# Designing a nanobody against a Bacillus competence protein

Target, a Bacillus competence protein (possibly one domain of it): MLVNAKEAVLEELFDQYIDQLHMSCTCSRCREDVLALALNAVKPQYVTDQSKLAYIKAELVDKQKNTSMLVTLAEAARKVNENPLCASNRRGRE

Starting nanobody, numbered sequentially along the chain: QVQLVESGGGLVQAGGSLRLSCAASGRIYSIPNIGWYRQAPGKQRELVAAIDSDDNIDYGDFVKGRFTISRGNAKNTVYLQMNSLSVEDTAVYYCAAVAYPLDPNGNPTNILEAYWGQGTQVTVSS

In silico complex, binder last:
């Protein structure tokens, strides 16, 4: 099992902070778009061991060790909020 | 409007030291996290050092004890003391933060936003 630990970390941070990011739409597509932008902007951290994954999540989800991820997540949310691509926000264009 | 302004960059010989400063200004309620990032030409931006509101500190792996982040007496200022500089430390150094701004009436908001400074060049000559 090969996983990028940053996926789990960014999902948890996004869930923790989503109400404070003030997105105009929080549908599943908009949340996935935010996560995709954020994941592409951080250094991946691949692991093959479940215990290493759990350790990394604990360290990075602690707000003391996630400054760079919060900055990236807030940037990604702003970009999606400015131009949402989900069906409900593309009314009349699709 | 929140602004981050860096200063203290420049040219230094290998083995030398520089001290960078970053001042946050504008309508700010609080700054839960602030730090330093760097980007060399052709490379991805990388964490140098970050400090949170509880004074917990995270350093990039390459720092290896050579750099120290600290807060100034004004709580919206942070410093990066850079010692034992080498050519590999040549980059643009950015201050970045997440902050809660004040609204136009001066009341706290619950809006968490990212802010970046313009960057300050650090060049290390051999």
């Amino acid at each position: 099992m090969l996983v990028n630990a940053k996926e789990a970390v960014l999902e948890e941070l996004f869930d923790q902070y989503i109400d404070q990011l003030h997105m105009s739409c929080t549908c599943s597509r908009c949340r996935e778009d935010v996560l995709a932008l954020a994941l592409n902007a951080v250094k991946p951290q691949y692991v093959t061991d479940q215990s290493k994954l759990a350790y990394i999540k604990a360290e990075l989800v602690d707000k003391q060790k996630n400054t760079s991820m919060l900055v990236t997540l807030a940037e990604a949310a702003r970009k999606v909020n400015e131009n949402p691509l989900c069906a409900s926000n593309r009314r009349g264009r699709e | 409007q929140v602004q981050l302004v860096e200063s203290g960059g420049g040219l230094v010989q290998a083995g030398g030291s520089l001290r960078l400063s970053c001042a946050a200004s504008g309508r700010i309620y609080s700054i839960p996290n602030i730090g330093w990032y760097r980007q060399a030409p052709g490379k991805q931006r990388e964490l140098v050092a970050a400090i949170d509101s509880d004074d917990n500190i995270d350093y990039g792996d390459f720092v290896k004890g050579r750099f120290t982040i600290s807060r100034g007496n004004a709580k919206n200022t942070v410093y990066l003391q850079m010692n034992s500089l080498s050519v590999e430390d040549t980059a643009v150094y950015y201050c970045a933060a997440v902050a809660y701004p004040l609204d136009p009436n001066g009341n706290p908001t619950n809006i968490l936003e990212a802010y970046w400074g313009q960057g300050t060049q650090v060049t290390v000559s051999s």

All structures and shifts in binding here are computed predictions, and none is confirmed by measurement.

## Contacts across the three CDR loops

Problem: Binder D54, in CDR2, grazes target Q64. Tell me if D54N compromises binding.

Solution: Yes, predicted binding is compromised, and the mutant has no reliable pose. Asparagine keeps the shape of aspartate but drops its negative charge, which may matter near target K63.

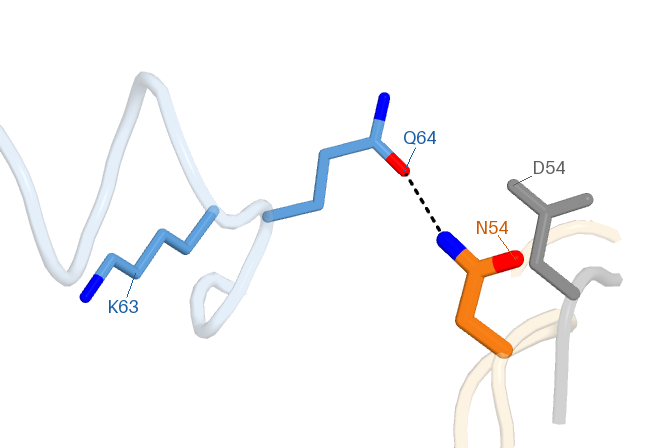
D54N beside target K63 and Q64, with the old side chain gray, the new one orange and target residues blue. Each close-up shows one of several predicted models, with close polar atoms joined by dashes; the text goes by what most predictions agree on, which may be fewer bonds.

Problem: Binder Y100, in CDR3, rests against target Q20 and hydrogen-bonds to it. What happens to binding in the Y100R mutant?

Solution: It is predicted to stay put, so the working design keeps Y100. Arginine retains the hydrogen bond but loses the packing, while binder L112 gains packing against Q20, perhaps making up the difference.

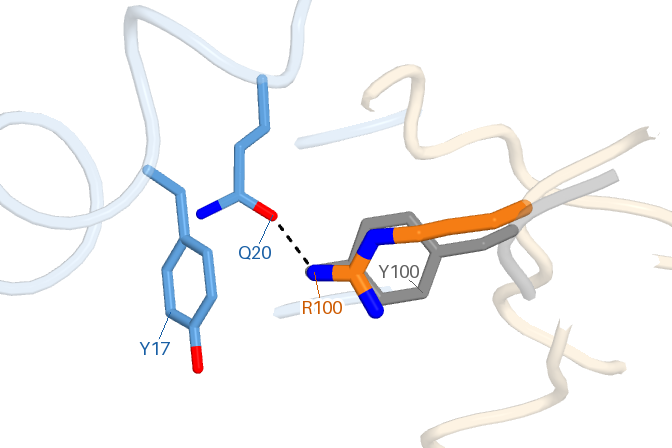
Y100R with target Y17 and Q20.

Problem: Binder D52 in CDR2 brushes target Q64. In CDR3, Y100 bonds to and lies against target Q20, and N110 skims Q20 and H22. Does D52T/Y100F/N110L improve binding, or is it a liability?

Solution: It is a large predicted liability. No dependable pose emerges. Each change removes a charge or a hydrogen-bonding group near polar target residues, a plausible cost, but this mutant cannot apportion the blame.

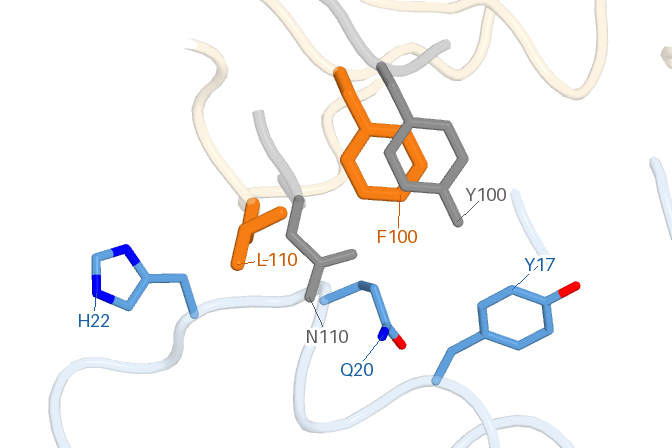
Y100F and N110L with target Y17, Q20 and H22.

Problem: Binder S53, in CDR2, has no lasting contact with the target. What is your verdict on S53T: a help, a hindrance, or neither?

Solution: Neither, by prediction, and S53 stays. Threonine makes no lasting contact either, so its extra methyl group probably has room but nothing to grip.

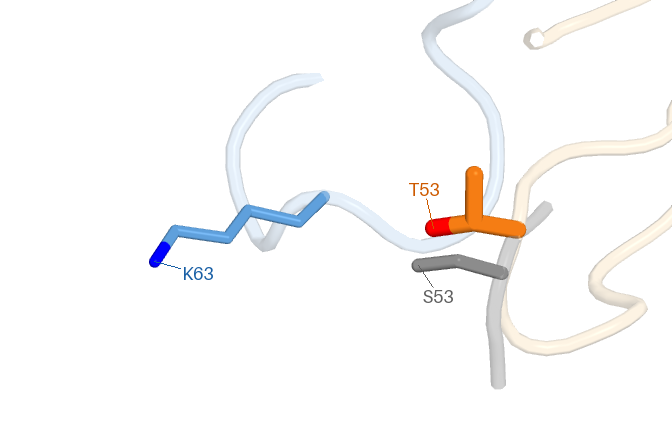
S53T near target K63.

Problem: Binder N33 in CDR1 touches and hydrogen-bonds to target T67. In CDR3, N110 skims target Q20 and H22, while L112 leans on Y17 and pairs its backbone with that of Q20. Is N33Y/N110T/L112S deleterious to binding?

Solution: Yes, it is predicted to be severely deleterious, and the binder cannot be placed with confidence. Tyrosine may crowd T67 and serine may give up leucine's hydrophobic packing, though no change is isolated here.

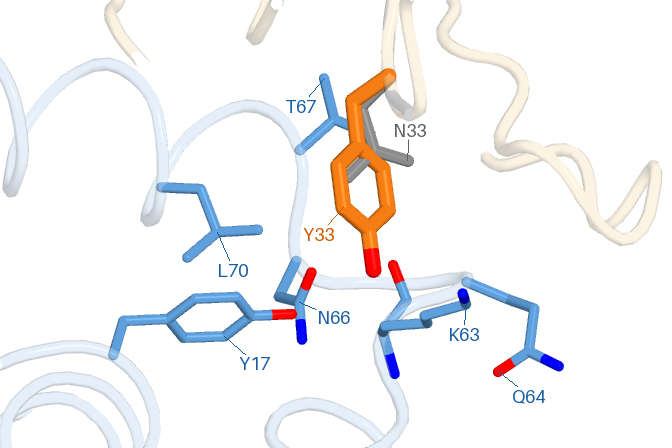
N33Y, laid onto the earlier design's pose, with target residues including Y17, T67 and L70.

Problem: In CDR2, binder A50 sits against target T67, while D52 and D54 graze Q64. Tell me if A50S/D52I/D54S compromises binding.

Solution: Yes, predicted binding is badly compromised, with no trustworthy pose. Losing both acids near target K63 could be responsible, as could putting a hydroxyl into a snug packing site.

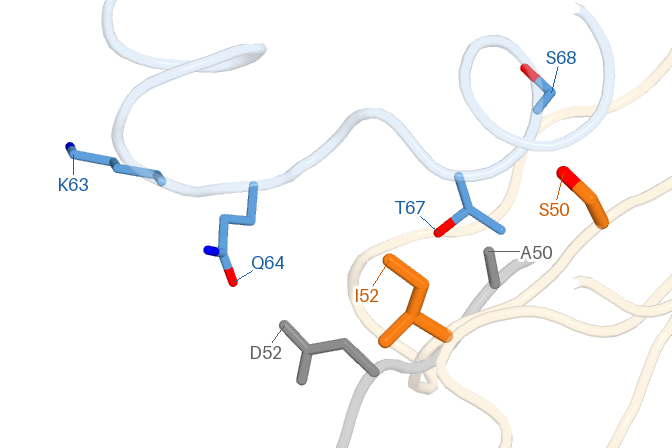
D52I and A50S with target K63, Q64, T67 and S68.

Problem: Binder D52 makes only glancing contact with target Q64. What happens to binding with D52T alone?

Solution: It is predicted to go down, and the pose becomes uncertain. Threonine, like isoleucine, is uncharged and branches close to the backbone, and either feature may be unwelcome here. The drop is smaller than for D52T/Y100F/N110L, suggesting that Y100F, N110L or both add harm in that mutant.

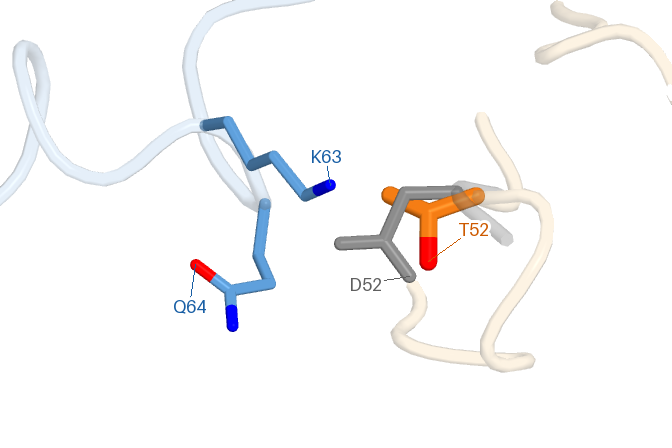
D52T, laid onto the earlier design's pose, with target K63 and Q64.

## The flanks of CDR3

Problem: Binder A114, late in CDR3, lightly touches target V71, A74 and E75. Does A114F improve binding, or is it a liability?

Solution: It is a predicted liability and leaves no convincing pose. An aromatic ring might seem suited to V71 and A74, but the gap against this helix is probably too narrow for it.

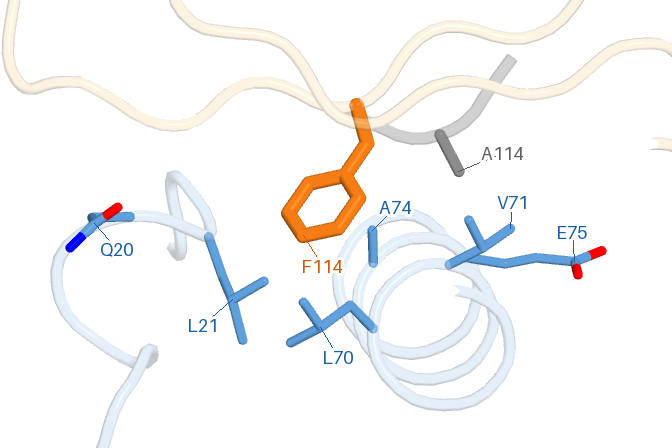
A114F with target residues including V71, A74 and E75.

Problem: Binder A97, at the base of CDR3, just reaches target V71. Is A97Y a help, a hindrance, or neither?

Solution: A major hindrance, as modelled. The mutant finds no reliable placement. This position usually has little room in an antibody fold, so tyrosine may distort the loop's base or collide with the target.

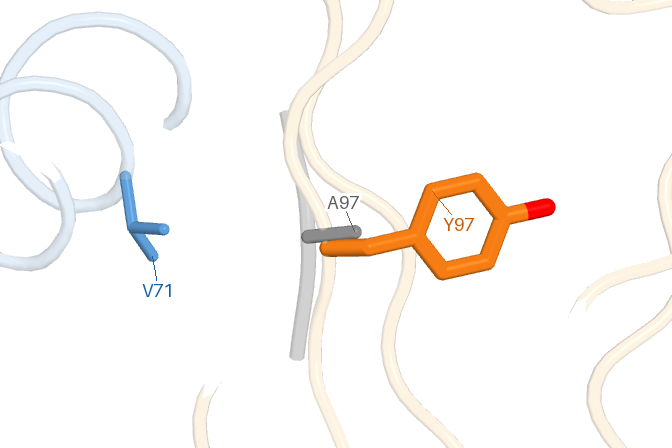
A97Y beside target V71.

## The rim of the interface

Problem: Binder P101, in CDR3, has no persistent contact with the target. Is P101L deleterious to binding?

Solution: No, it is predicted to be advantageous, and P101L enters the working design. Leucine has no persistent contact either, so contacts do not explain the gain. Removing proline's backbone constraint may let the loop settle more favorably.

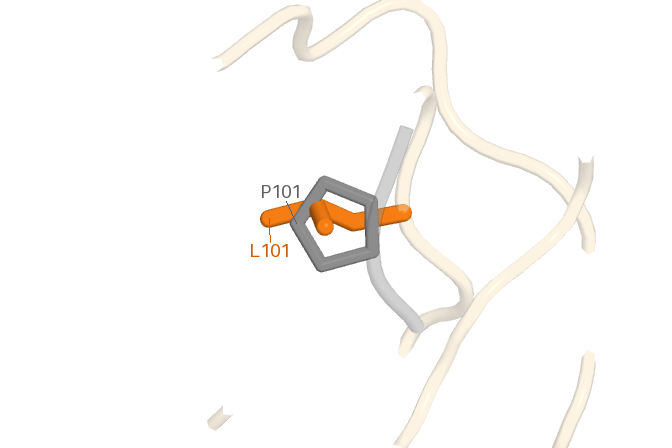
P101L, with no target residue close enough to draw.

Problem: Binder N56, in CDR2, does not steadily engage the target. Tell me if N56G compromises binding.

Solution: It doesn't; it strengthens predicted binding, and N56G joins P101L in the working design. Glycine does not engage the target either, but binder N33 regains the hydrogen bond to target T67 seen in the starting model. Glycine's backbone freedom may ease the CDR2 turn and so act indirectly.

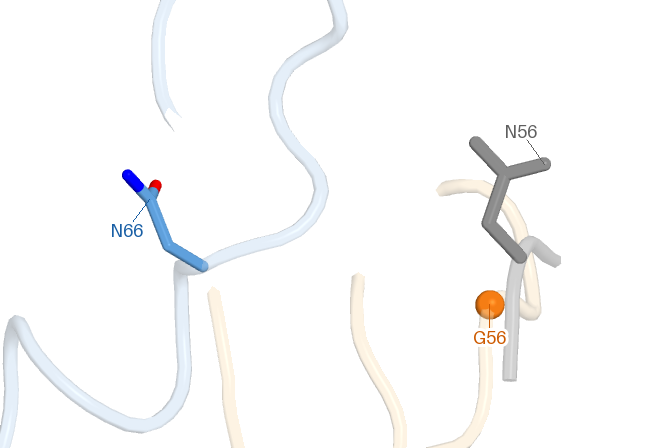
N56G with target N66.

Problem: Binder I111, in CDR3, lies against H22 in a target loop. What happens to binding in the I111K mutant?

Solution: It is expected to stay about level, and the working design is unchanged. Lysine also lies against H22, probably because its long hydrocarbon stem can stand in for isoleucine.

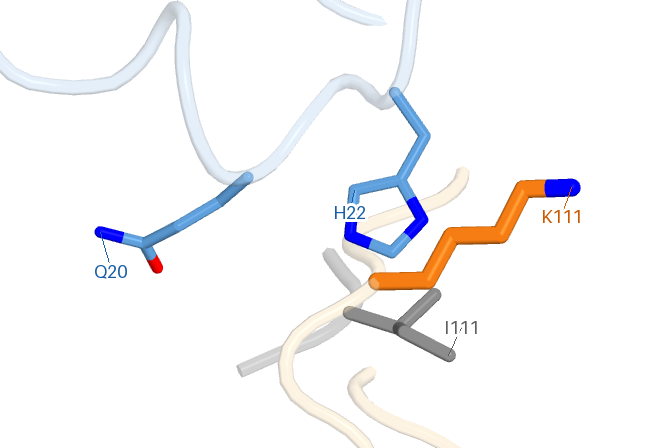
I111K with target Q20 and H22.

Problem: Binder N105, in the middle of CDR3, makes no sustained target contact. Does N105Y improve binding, or is it a liability?

Solution: It is a liability in the prediction. Tyrosine makes no sustained contact either, which leaves the loss unexplained, although an exposed ring could alter the loop's preferred shape.

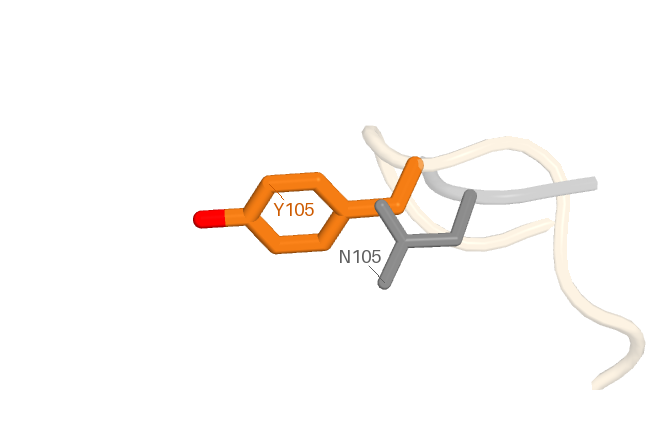
N105Y, with no target residue near enough to show.

## CDR1 and its neighbors in the binding face

Problem: Binder P32 in CDR1 and L102 in CDR3 lack stable target contacts, while I111 rests on target H22. What is your verdict on P32N/L102R/I111K: a help, a hindrance, or neither?

Solution: Neither, really, in predicted binding, and the mutant is set aside. N32 brushes target Y17 and L70, R102 finds no stable partner, and K111 keeps H22. Binder A50 gains packing against target T67, but N33 loses its hydrogen bond to T67 and A114 its packing against E75. These shifts may cancel.

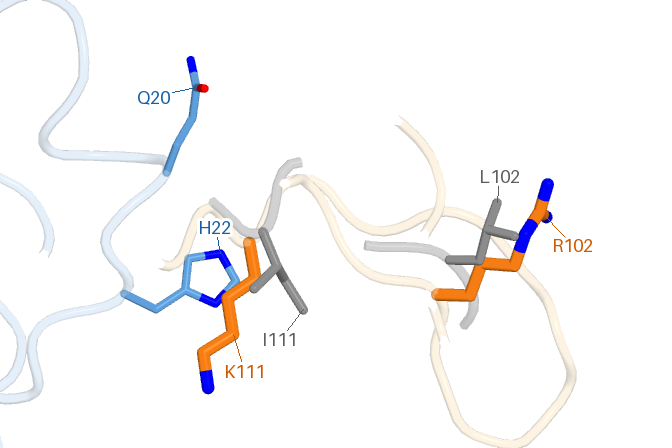
I111K and L102R with target Q20 and H22.

Problem: Binder N33 both touches target T67 and hydrogen-bonds to it. Is N33T deleterious to binding?

Solution: Yes, it is predicted to be deleterious. Threonine still touches T67 but makes no hydrogen bond, probably because its hydroxyl cannot reach as far as asparagine's amide. Its branched shape may also fit less well.

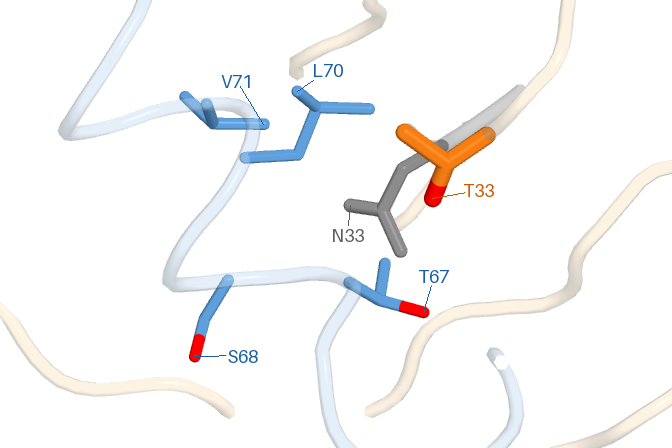
N33T with target T67, S68, L70 and V71.

Problem: In the working design, binder A50 in CDR2 now only grazes target S68. Tell me if A50T compromises binding.

Solution: Yes, predicted binding falls sharply, and no credible pose remains. The space facing target T67 and S68 may admit little more than a methyl group. That would also fit the mutant containing A50S, although other changes accompany it there.

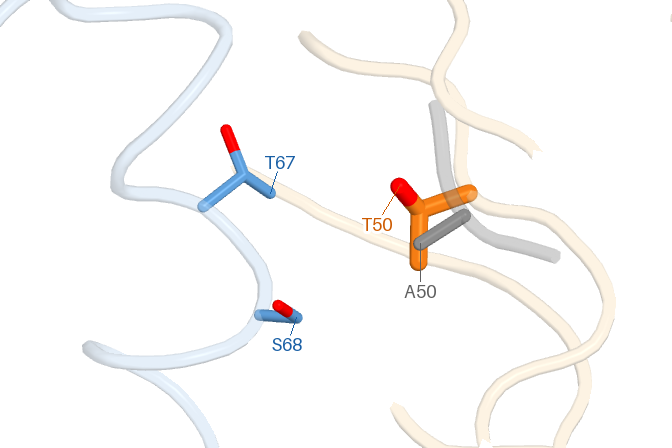
A50T with target T67 and S68.

Problem: Binder Y29 and P32, in CDR1, have no lasting target contacts, and I111 rests on target H22. What happens to binding in the Y29D/P32N/I111K mutant?

Solution: It is predicted to go up, and all three changes enter the working design. N32 hydrogen-bonds to target Y17, K111 keeps H22, and D29 has no lasting contact. Binder A50 now packs against target T67, and D52 presses on Q64 and bonds to its backbone. In exchange, binder N33 and N110 lose hydrogen bonds to target T67 and H22 respectively, and A114 loses packing against A74.

The binder may be seating itself a little differently. Since P32N/L102R/I111K is neutral, adding D29 or keeping L102 may matter, but no single change can take the credit.

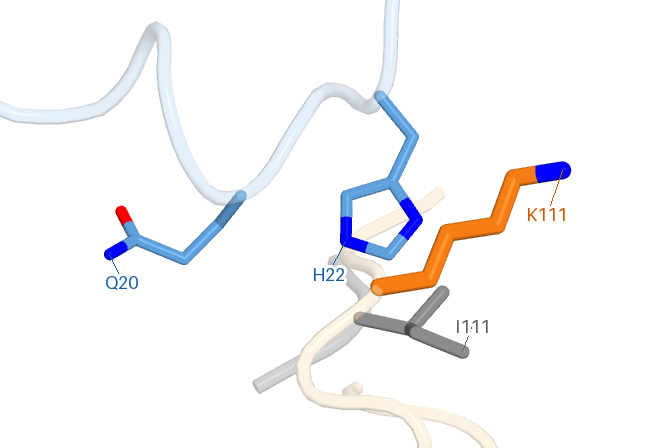
I111K beside target Q20 and H22.

## The whole interface

The best design overall carries Y29D/P32N/N56G/P101L/I111K. It is predicted to bind far better than the start, and its interface is modelled with moderate confidence.

Final sequence: QVQLVESGGGLVQAGGSLRLSCAASGRIDSINNIGWYRQAPGKQRELVAAIDSDDGIDYGDFVKGRFTISRGNAKNTVYLQMNSLSVEDTAVYYCAAVAYLLDPNGNPTNKLEAYWGQGTQVTVSS

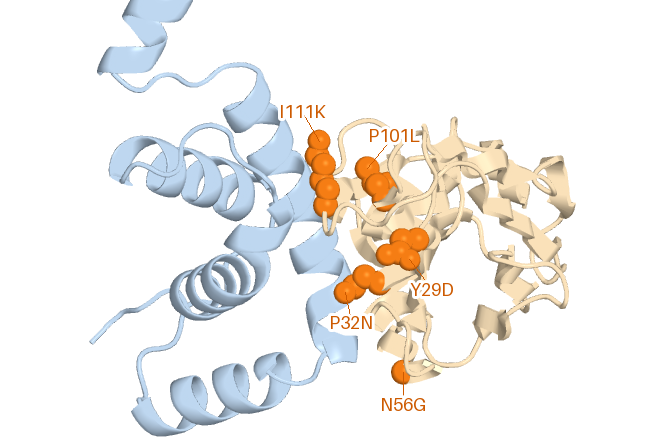
The final complex, with the target pale blue, the binder pale orange and side chains that differ from the start as orange spheres.

The predictions favor a hydrophobic center against this mostly helical site. Binder V98 covers target L70 and V71, W116 meets V71 and E75, and L112 packs against Y17, Q20 and L70 while bonding to the Q20 backbone. Framework Y37 and L47 rest on target S68.

Around that center, they favor polar partners: binder N32 for target Y17, D52 for Q64 and S53 for K63, with salt bridges from binder R45 to target E75 and from binder D58 to target K65. Asparagine is preferred to threonine at 33, against target T67. Position 100 accepts tyrosine or arginine opposite target Q20, and 111 accepts isoleucine or lysine against H22. Away from direct contact, G56 and L101 are favored, possibly for loop shape.

The predictions argue against enlarging the alanines at binder positions 50, 97 and 114, removing the acids at 52 and 54, or placing tyrosine at 105. On this target, a light contact is a poor guide to spare room.